Mutating a minibinder against a Chromatiaceae calcium-binding protein

A lone tyrosine stands among the many acidic residues of this site on a calcium-binding protein from Chromatiaceae. Beside its loop runs a helix with small, uncharged side chains between glutamates. The structures and binding effects described here, however plausible, were computed and not measured.

Target sequence: MPKHQIDEEREERIETEVLVDTYNDEEAVAGWSCYLGEKLSFPFQARCIKESQRSPLKLGETVQVLGMINDDECLTDMAVEVAWAGRTCGVPLSHLQGIDVDEQTAEAIADWQYWLASGNRL

Starting binder, 79 residues: QRRRRYAFSYRALGMTRKQYIDLFKARRRAAKKGRSLLDWLRSVPLSPRQKRVYLRFQLDRAERRGDKRAAREILALLQ

Here is the predicted structure of the unmutated complex.
């Protein structure tokens, strides 16, 4: 049953660690980029949970996530570089579910997913 | 009232969107390392006019959050 529940601890973390002193979209992009770049322990394994026309990944496919992509068009989606078929490609972090990731990585990914599920966009 | 809106825009700084995002990230990282606003500003490639616009922007933010110490520091830098 799809519904969004308020998580007060996560709301507080996003407000005070991610979006602190941010007042516009550009600054929110910067805040999330800094937070995810700091908290995610690269590399990590992930599973594709959403397909994209710009990505060759199929649902359920396992990939290794290598790092954040800092190109301007990649920051809106918090895109990550993944190892795929002997090469790399970029996919939005929201299209991936971490596999056996450490607690800090799991928390940060969940914070991003929660913020998007609340109806927010960059 | 219209001047306050320009103080929140990367266009008021004469920057591209990406340049501003990078500047904001750089300031956030510098602040986490304990660098003062003054020391950081000395290292950034902004003109004196751009630095004044940036400082007025930061002053407005400090006032909005009630940070009187930061506001006083920024006012001193605008002298």
């Amino acid at each position: 049953m799809p519904k969004h529940q308020i998580d007060e601890e996560r709301e507080e973390r996003i407000e005070t660690e991610v979006l602190v002193d941010t007042y516009n979209d550009e600054e929110a992009v910067a805040g999330w980029s800094c937070y995810l770049g700091e908290k995610l322990s690269f590399p990590f394994q992930a599973r594709c949970i959403k397909e994209s026309q710009r990505s060759p990944l199929k649902l359920g496919e396992t990939v290794q996530v290598l790092g954040m992509i800092n190109d301007d068009e990649c920051l809106t989606d918090m895109a990550v570089e993944v190892a795929w078929a002997g090469r790399t490609c970029g996919v939005p972090l929201s299209h991936l579910q971490g596999i056996d990731v450490d607690e800090q990585t799991a928390e940060a990914i969940a914070d991003w997913q929660y913020w998007l599920a609340s109806g927010n966009r960059l | 009232q219209r001047r306050r809106r320009y103080a929140f825009s990367y266009r008021a700084l004469g920057m591209t969107r990406k340049q501003y995002i990078d500047l904001f990230k750089a300031r956030r990282r510098a602040a986490k390392k304990g660098r003062s606003l003054l020391d950081w500003l000395r290292s950034v490639p902004l003109s004196p006019r751009q630095k004044r616009v940036y400082l007025r922007f930061q002053l407005d933010r400090a006032e909005r959050r009630g940070d009187k110490r930061a506001a006083r520091e920024i006012l001193a830098l605008l002298q």

The binder initially docked mainly through helix 2, setting I21, F24 and K25 around target A30. Binder R17, K32 and R61 formed salt bridges with the surrounding acidic residues. Each candidate was made from the running best, at first this starting design, and compared with it.

Candidate 1. Here Y10R/F24Y sharply lowered predicted binding. In helix 1, binder Y10 had rested against target E26, whereas arginine found no lasting partner. Binder Y24 kept target E27 and A30 but lost T22. Either the missing ring or the added hydroxyl could have been responsible.

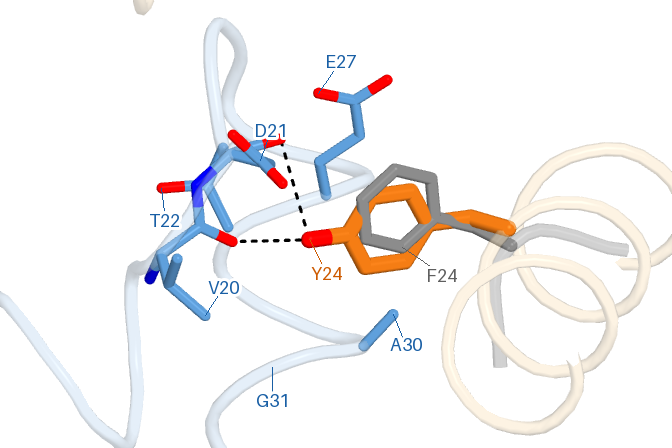
F24Y near target T22, E27 and A30, with the old side chain gray, the new one orange and target residues blue. The close-ups each come from a single predicted structure, whose polar contacts are dashed; the discussion ignores those that don't recur across predictions.

Candidate 2. With I21K/K25E/K32Y introduced, binding was expected to weaken greatly. No reliable pose emerged. Binder I21 had nestled among target E26, V29, A30 and L75, a largely nonpolar spot that probably suited lysine poorly. The other mutations removed positive charges, including the partner of target E38.

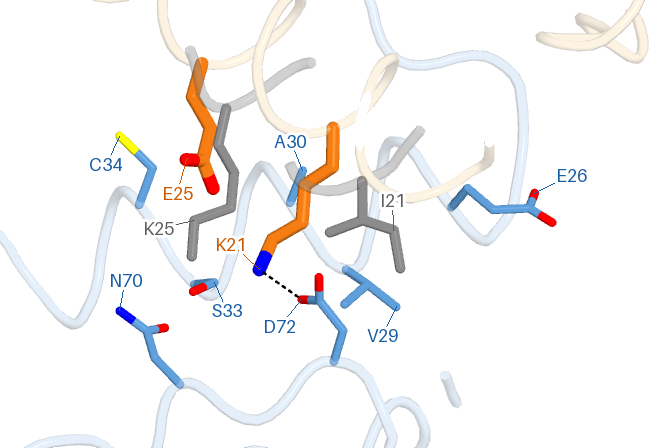
I21K/K25E with target E26, V29, A30, S33 and C34.

Candidate 3. For the modelled complex, S9A/K18R/F24Y was a strongly affinity-reducing change. The binder could not be placed with confidence, leaving the new contacts unknown. Binder S9 had lacked a stable partner, while K18 had lain against target D71, D72 and L75. F24Y's recurrence cast suspicion on the hydroxyl without isolating it.

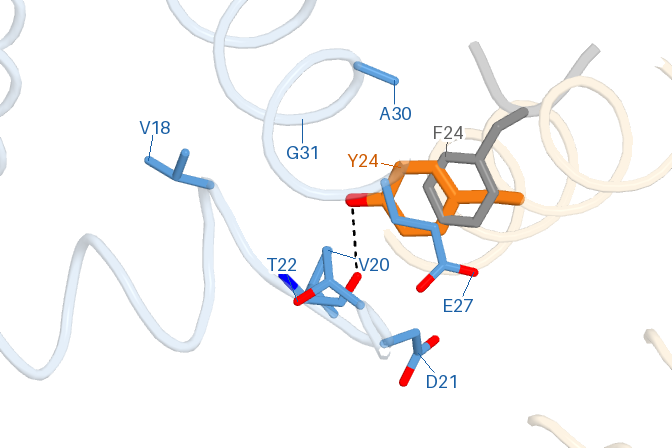
F24Y beside target V20, T22, E27 and A30.

Candidate 4. The R17K/K18S variant was predicted to bind far more weakly than the running best. In helix 2, binder R17 had formed salt bridges with target E26 and D72; lysine kept the charge but neither bridge, suggesting that arginine's broad guanidinium group mattered. Binder S18 also traded K18's packing for a hydrogen bond to target D72.

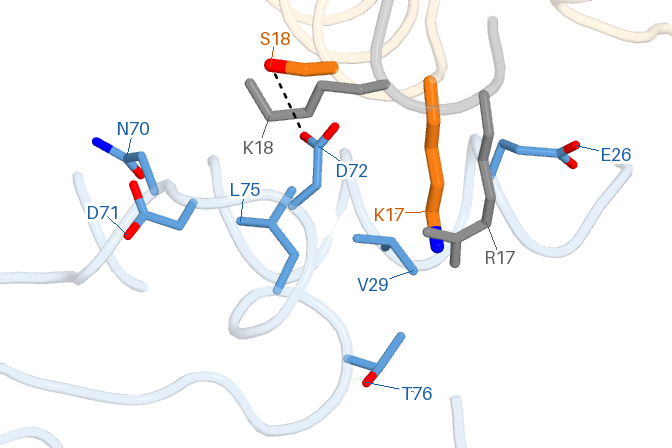
R17K/K18S with target E26, D71, D72 and L75.

Candidate 5. As for binder mutations A30Q/R35V, computed binding suffered badly. Neither original residue, in helix 2 and the following loop, had steadily touched the target, and the variant's placement was uncertain. Contacts did not explain the loss.

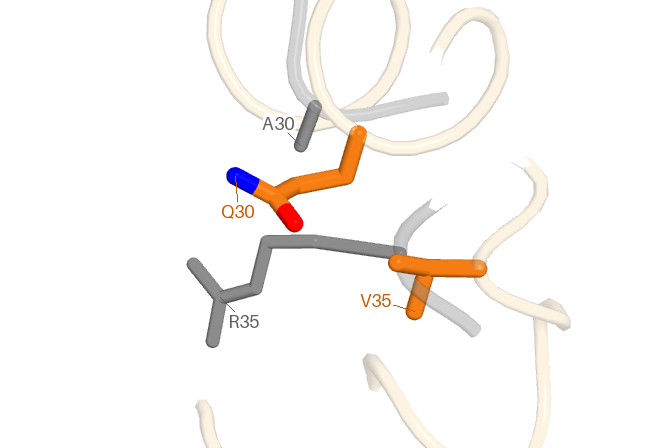
Binder A30Q/R35V, with no target residue near enough to draw.

Candidate 6. Here K25L/R29I kept predicted binding about steady. Binder L25 retained target C34 but gave up A30 and the hydrogen bond to S33, while binder position 29 still only grazed that cysteine. New packing by binder R28 and K32, against target G31 and C34 respectively, may have compensated. Neither mutation was kept.

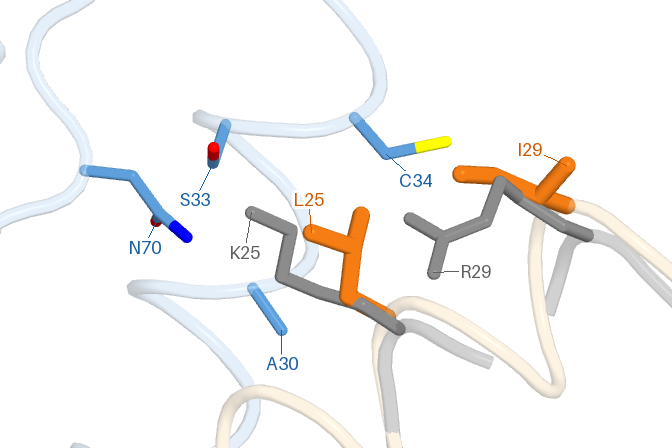
K25L/R29I near target A30, S33 and C34.

Candidate 7. With F8L/F24H/K32N introduced, binding was expected to stay about the same. Binder loop position 8 remained unengaged, and H24's ring preserved packing against target E27 and A30. Binder N32 lost the salt bridge to target E38, which therefore seemed dispensable here. The running best was unchanged.

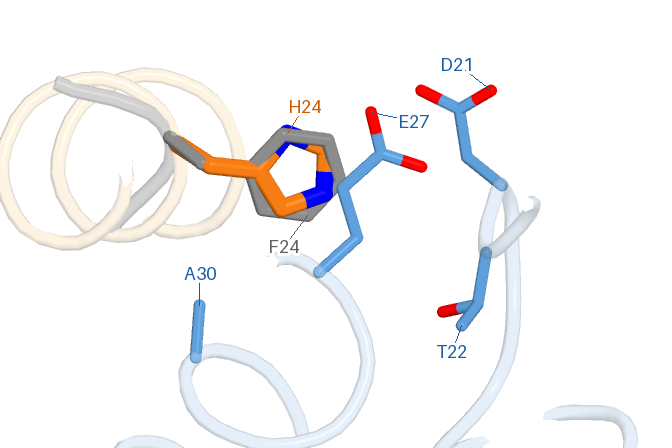
F24H with target D21, T22, E27 and A30.

Candidate 8. In the modelled complex, K18E/R61V greatly reduced affinity. Binder E18 brought negative charge to an acidic patch and scarcely reached target D72. In helix 4, binder V61 still met target Y23 but lost arginine's salt bridge to target E27. Both mutations plausibly worsened the charge match.

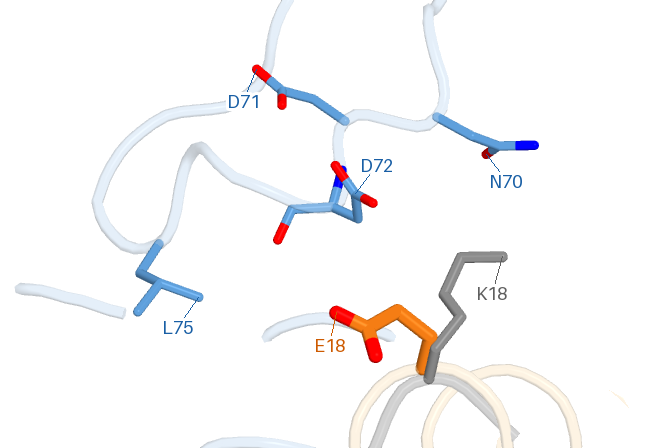
K18E beside target D71, D72 and L75.

Candidate 9. The K18S/R29S/L41I variant was a weaker predicted binder than the running best. Binder S18 held target D72 but lost D71 and L75. Binder S29 lost a faint contact with target C34, and position 41, in helix 3, stayed unengaged. The drop was milder than in candidate 4, which shared K18S, hinting that R17K had carried its own cost.

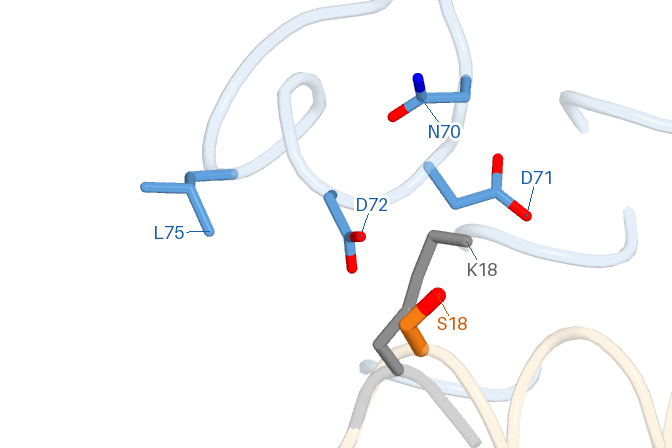
K18S with target N70, D71, D72 and L75.

Candidate 10. With R17S/K18Q/K25A, computed binding suffered heavily. All three new side chains made only glancing contacts. The salt bridges to target E26 and D72 and the hydrogen bond to S33 vanished, probably leaving helix 2 poorly anchored.

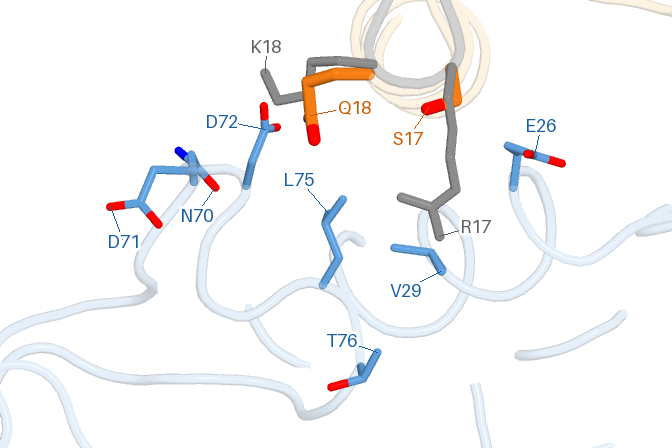
R17S/K18Q near target E26, N70 and D72.

Candidate 11. Here K18L/R27H/A31R raised predicted binding, and all three helix 2 mutations entered the running best. Binder L18 merely brushed target N70 in place of lysine's broader packing, H27 had no stable partner, and R31 just reached target D21. A positive charge near that aspartate may have helped, but such faint contacts explained little.

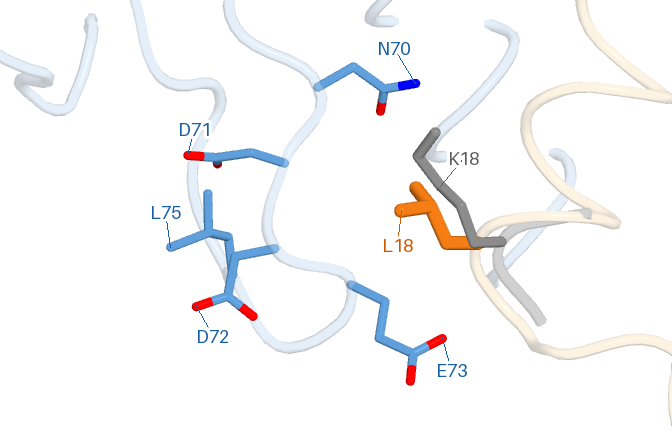
K18L beside target N70, D71, D72 and L75.

Candidate 12. With F8E/R28L introduced, binding was expected to improve, and both mutations were carried forward. In the preceding design, binder R28 had hydrogen-bonded to the backbone of target E17 and V18 and touched C34. Leucine instead lay against target A30 and C34, plausibly a good nonpolar match. Binder E8 skimmed target E26, and its contribution could not be separated.

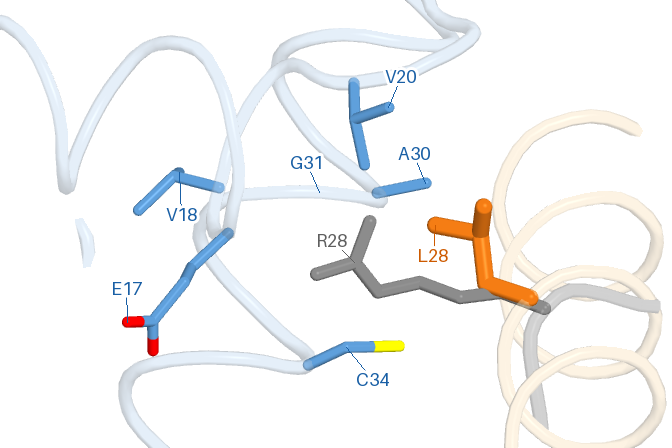
R28L with target E17, V18, A30 and C34.

Candidate 13. For the modelled complex, A7L/R17L/R61V was a strongly affinity-reducing change. The pose shifted, and binder loop residue L7 gained packing against target Y23 and a backbone hydrogen bond to N24. These and other gains apparently could not replace the arginines' salt bridges to target E26, D72 and E27.

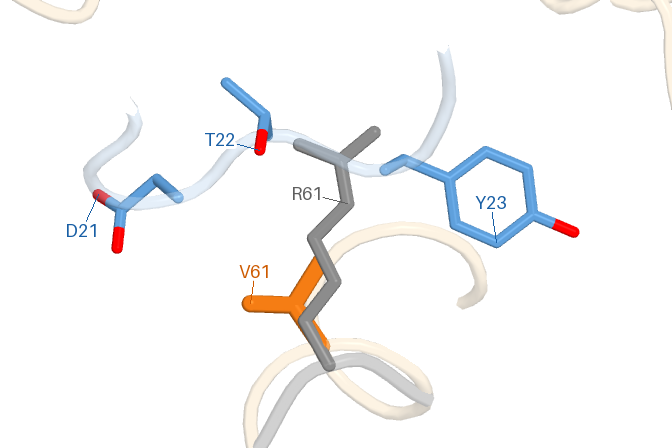
R61V near target D21, T22 and Y23, with the old binder overlaid on the new pose.

Candidate 14. The R17W/R61F variant was predicted to bind far more weakly than the running best. No dependable pose was found. Aromatic rings offered surface but no charge, so removing the same salt bridges was a likely cause, perhaps compounded by bulk.

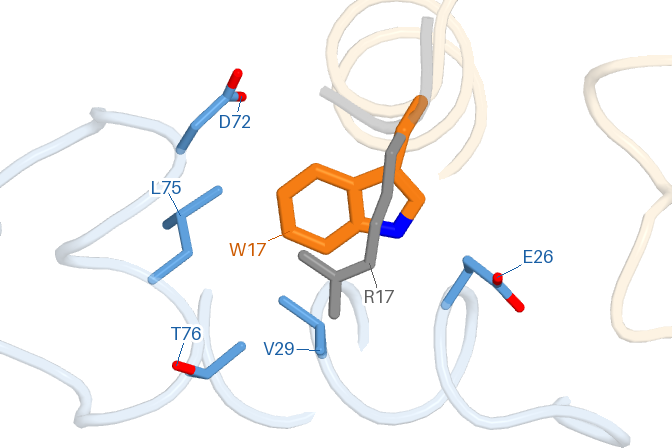
R17W with target E26, V29, D72 and L75.

Candidate 15. As for A7T/Y20N, computed binding fell steeply. In helix 2, binder Y20 had lain across target E26 and E27 and hydrogen-bonded to the latter; the shorter asparagine hardly reached E26. Binder R17 also lost its bridge to that glutamate. Packing by binder T7 against target N24, and new contacts from binder Y10 to target E27, seemingly fell short of compensating.

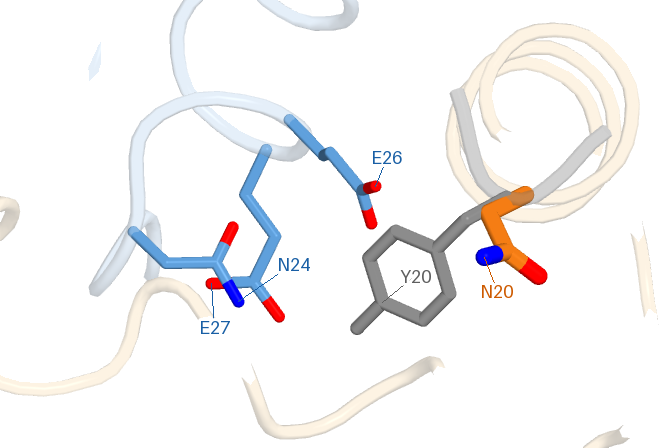
Y20N beside target N24, E26 and E27.

Candidate 16. Here A7L/L18Q/I21M greatly lowered predicted binding, and the pose was uncertain. In the running best, binder L18 was now modelled against target D72, and I21 against target E26, V29 and A30. Flexible methionine may have fitted less well than branched isoleucine, though the other mutations could also have contributed.

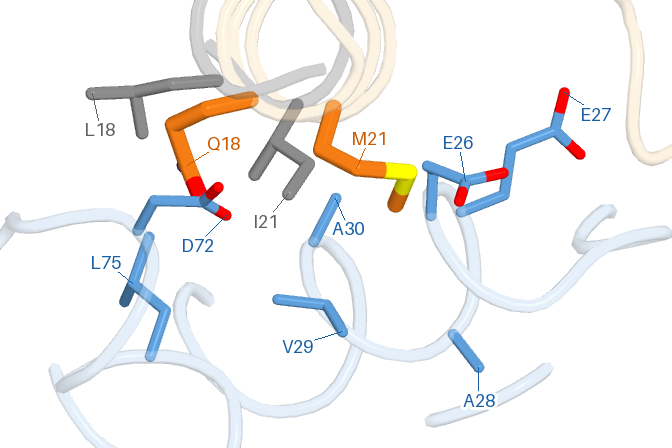
L18Q/I21M near target E26, V29, A30 and D72, with the variant overlaid on the earlier design's pose.

Candidate 17. With Y20H/K25E/K32R introduced, binding was expected to weaken greatly. Binder H20 kept target E26 but lost E27. Binder E25 still hydrogen-bonded to target S33 but lost C34 and N70, and binder R32 left target E38 for C34 and the backbone of E17. The missing tyrosine and the added negative charge were both plausible causes.

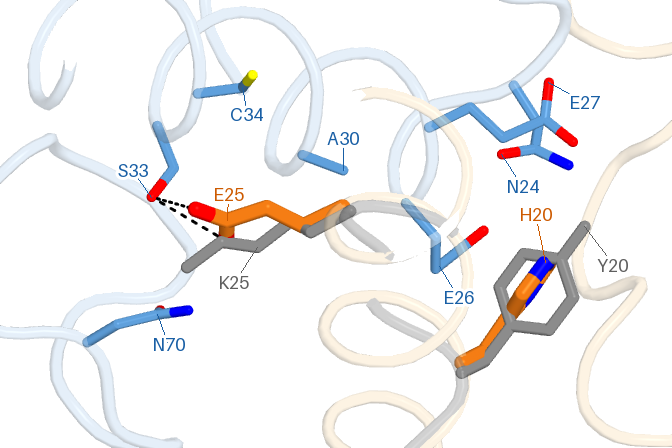
Y20H/K25E with target E26, E27, S33, C34 and N70.

The best design overall was candidate 12, which carried F8E/K18L/R27H/R28L/A31R and was predicted to bind better than the start.

Final sequence: QRRRRYAESYRALGMTRLQYIDLFKAHLRARKKGRSLLDWLRSVPLSPRQKRVYLRFQLDRAERRGDKRAAREILALLQ

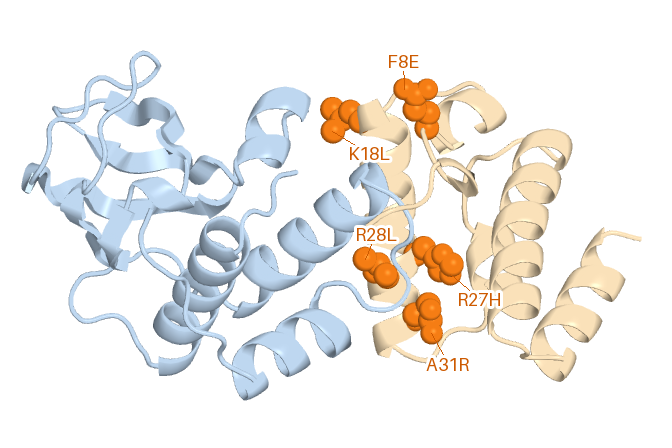
The final complex, with the target pale blue, the binder pale orange and side chains that differ from the start as orange spheres.

The predictions favored a nonpolar helix face bordered by positive charge. Binder I21, F24 and L28 covered the patch around target V29, A30 and C34. Arginine at binder position 17 bridged target E26 and D72, tyrosine at 20 held target E26 and E27, and arginine at 61 joined target E27 while resting on the lone tyrosine, Y23. At the edge, binder R31 and K32 paired with target D21 and E38. There was some latitude: leucine at binder position 18 or 25, histidine at 24 and asparagine at 32 each appeared without a net predicted loss.

The predictions disfavored candidates that replaced binder R17, Y20, I21 or R61, put glutamate at 18 or 25, or put tyrosine at 24. Because every candidate combined mutations, each of these single-position preferences remained an inference.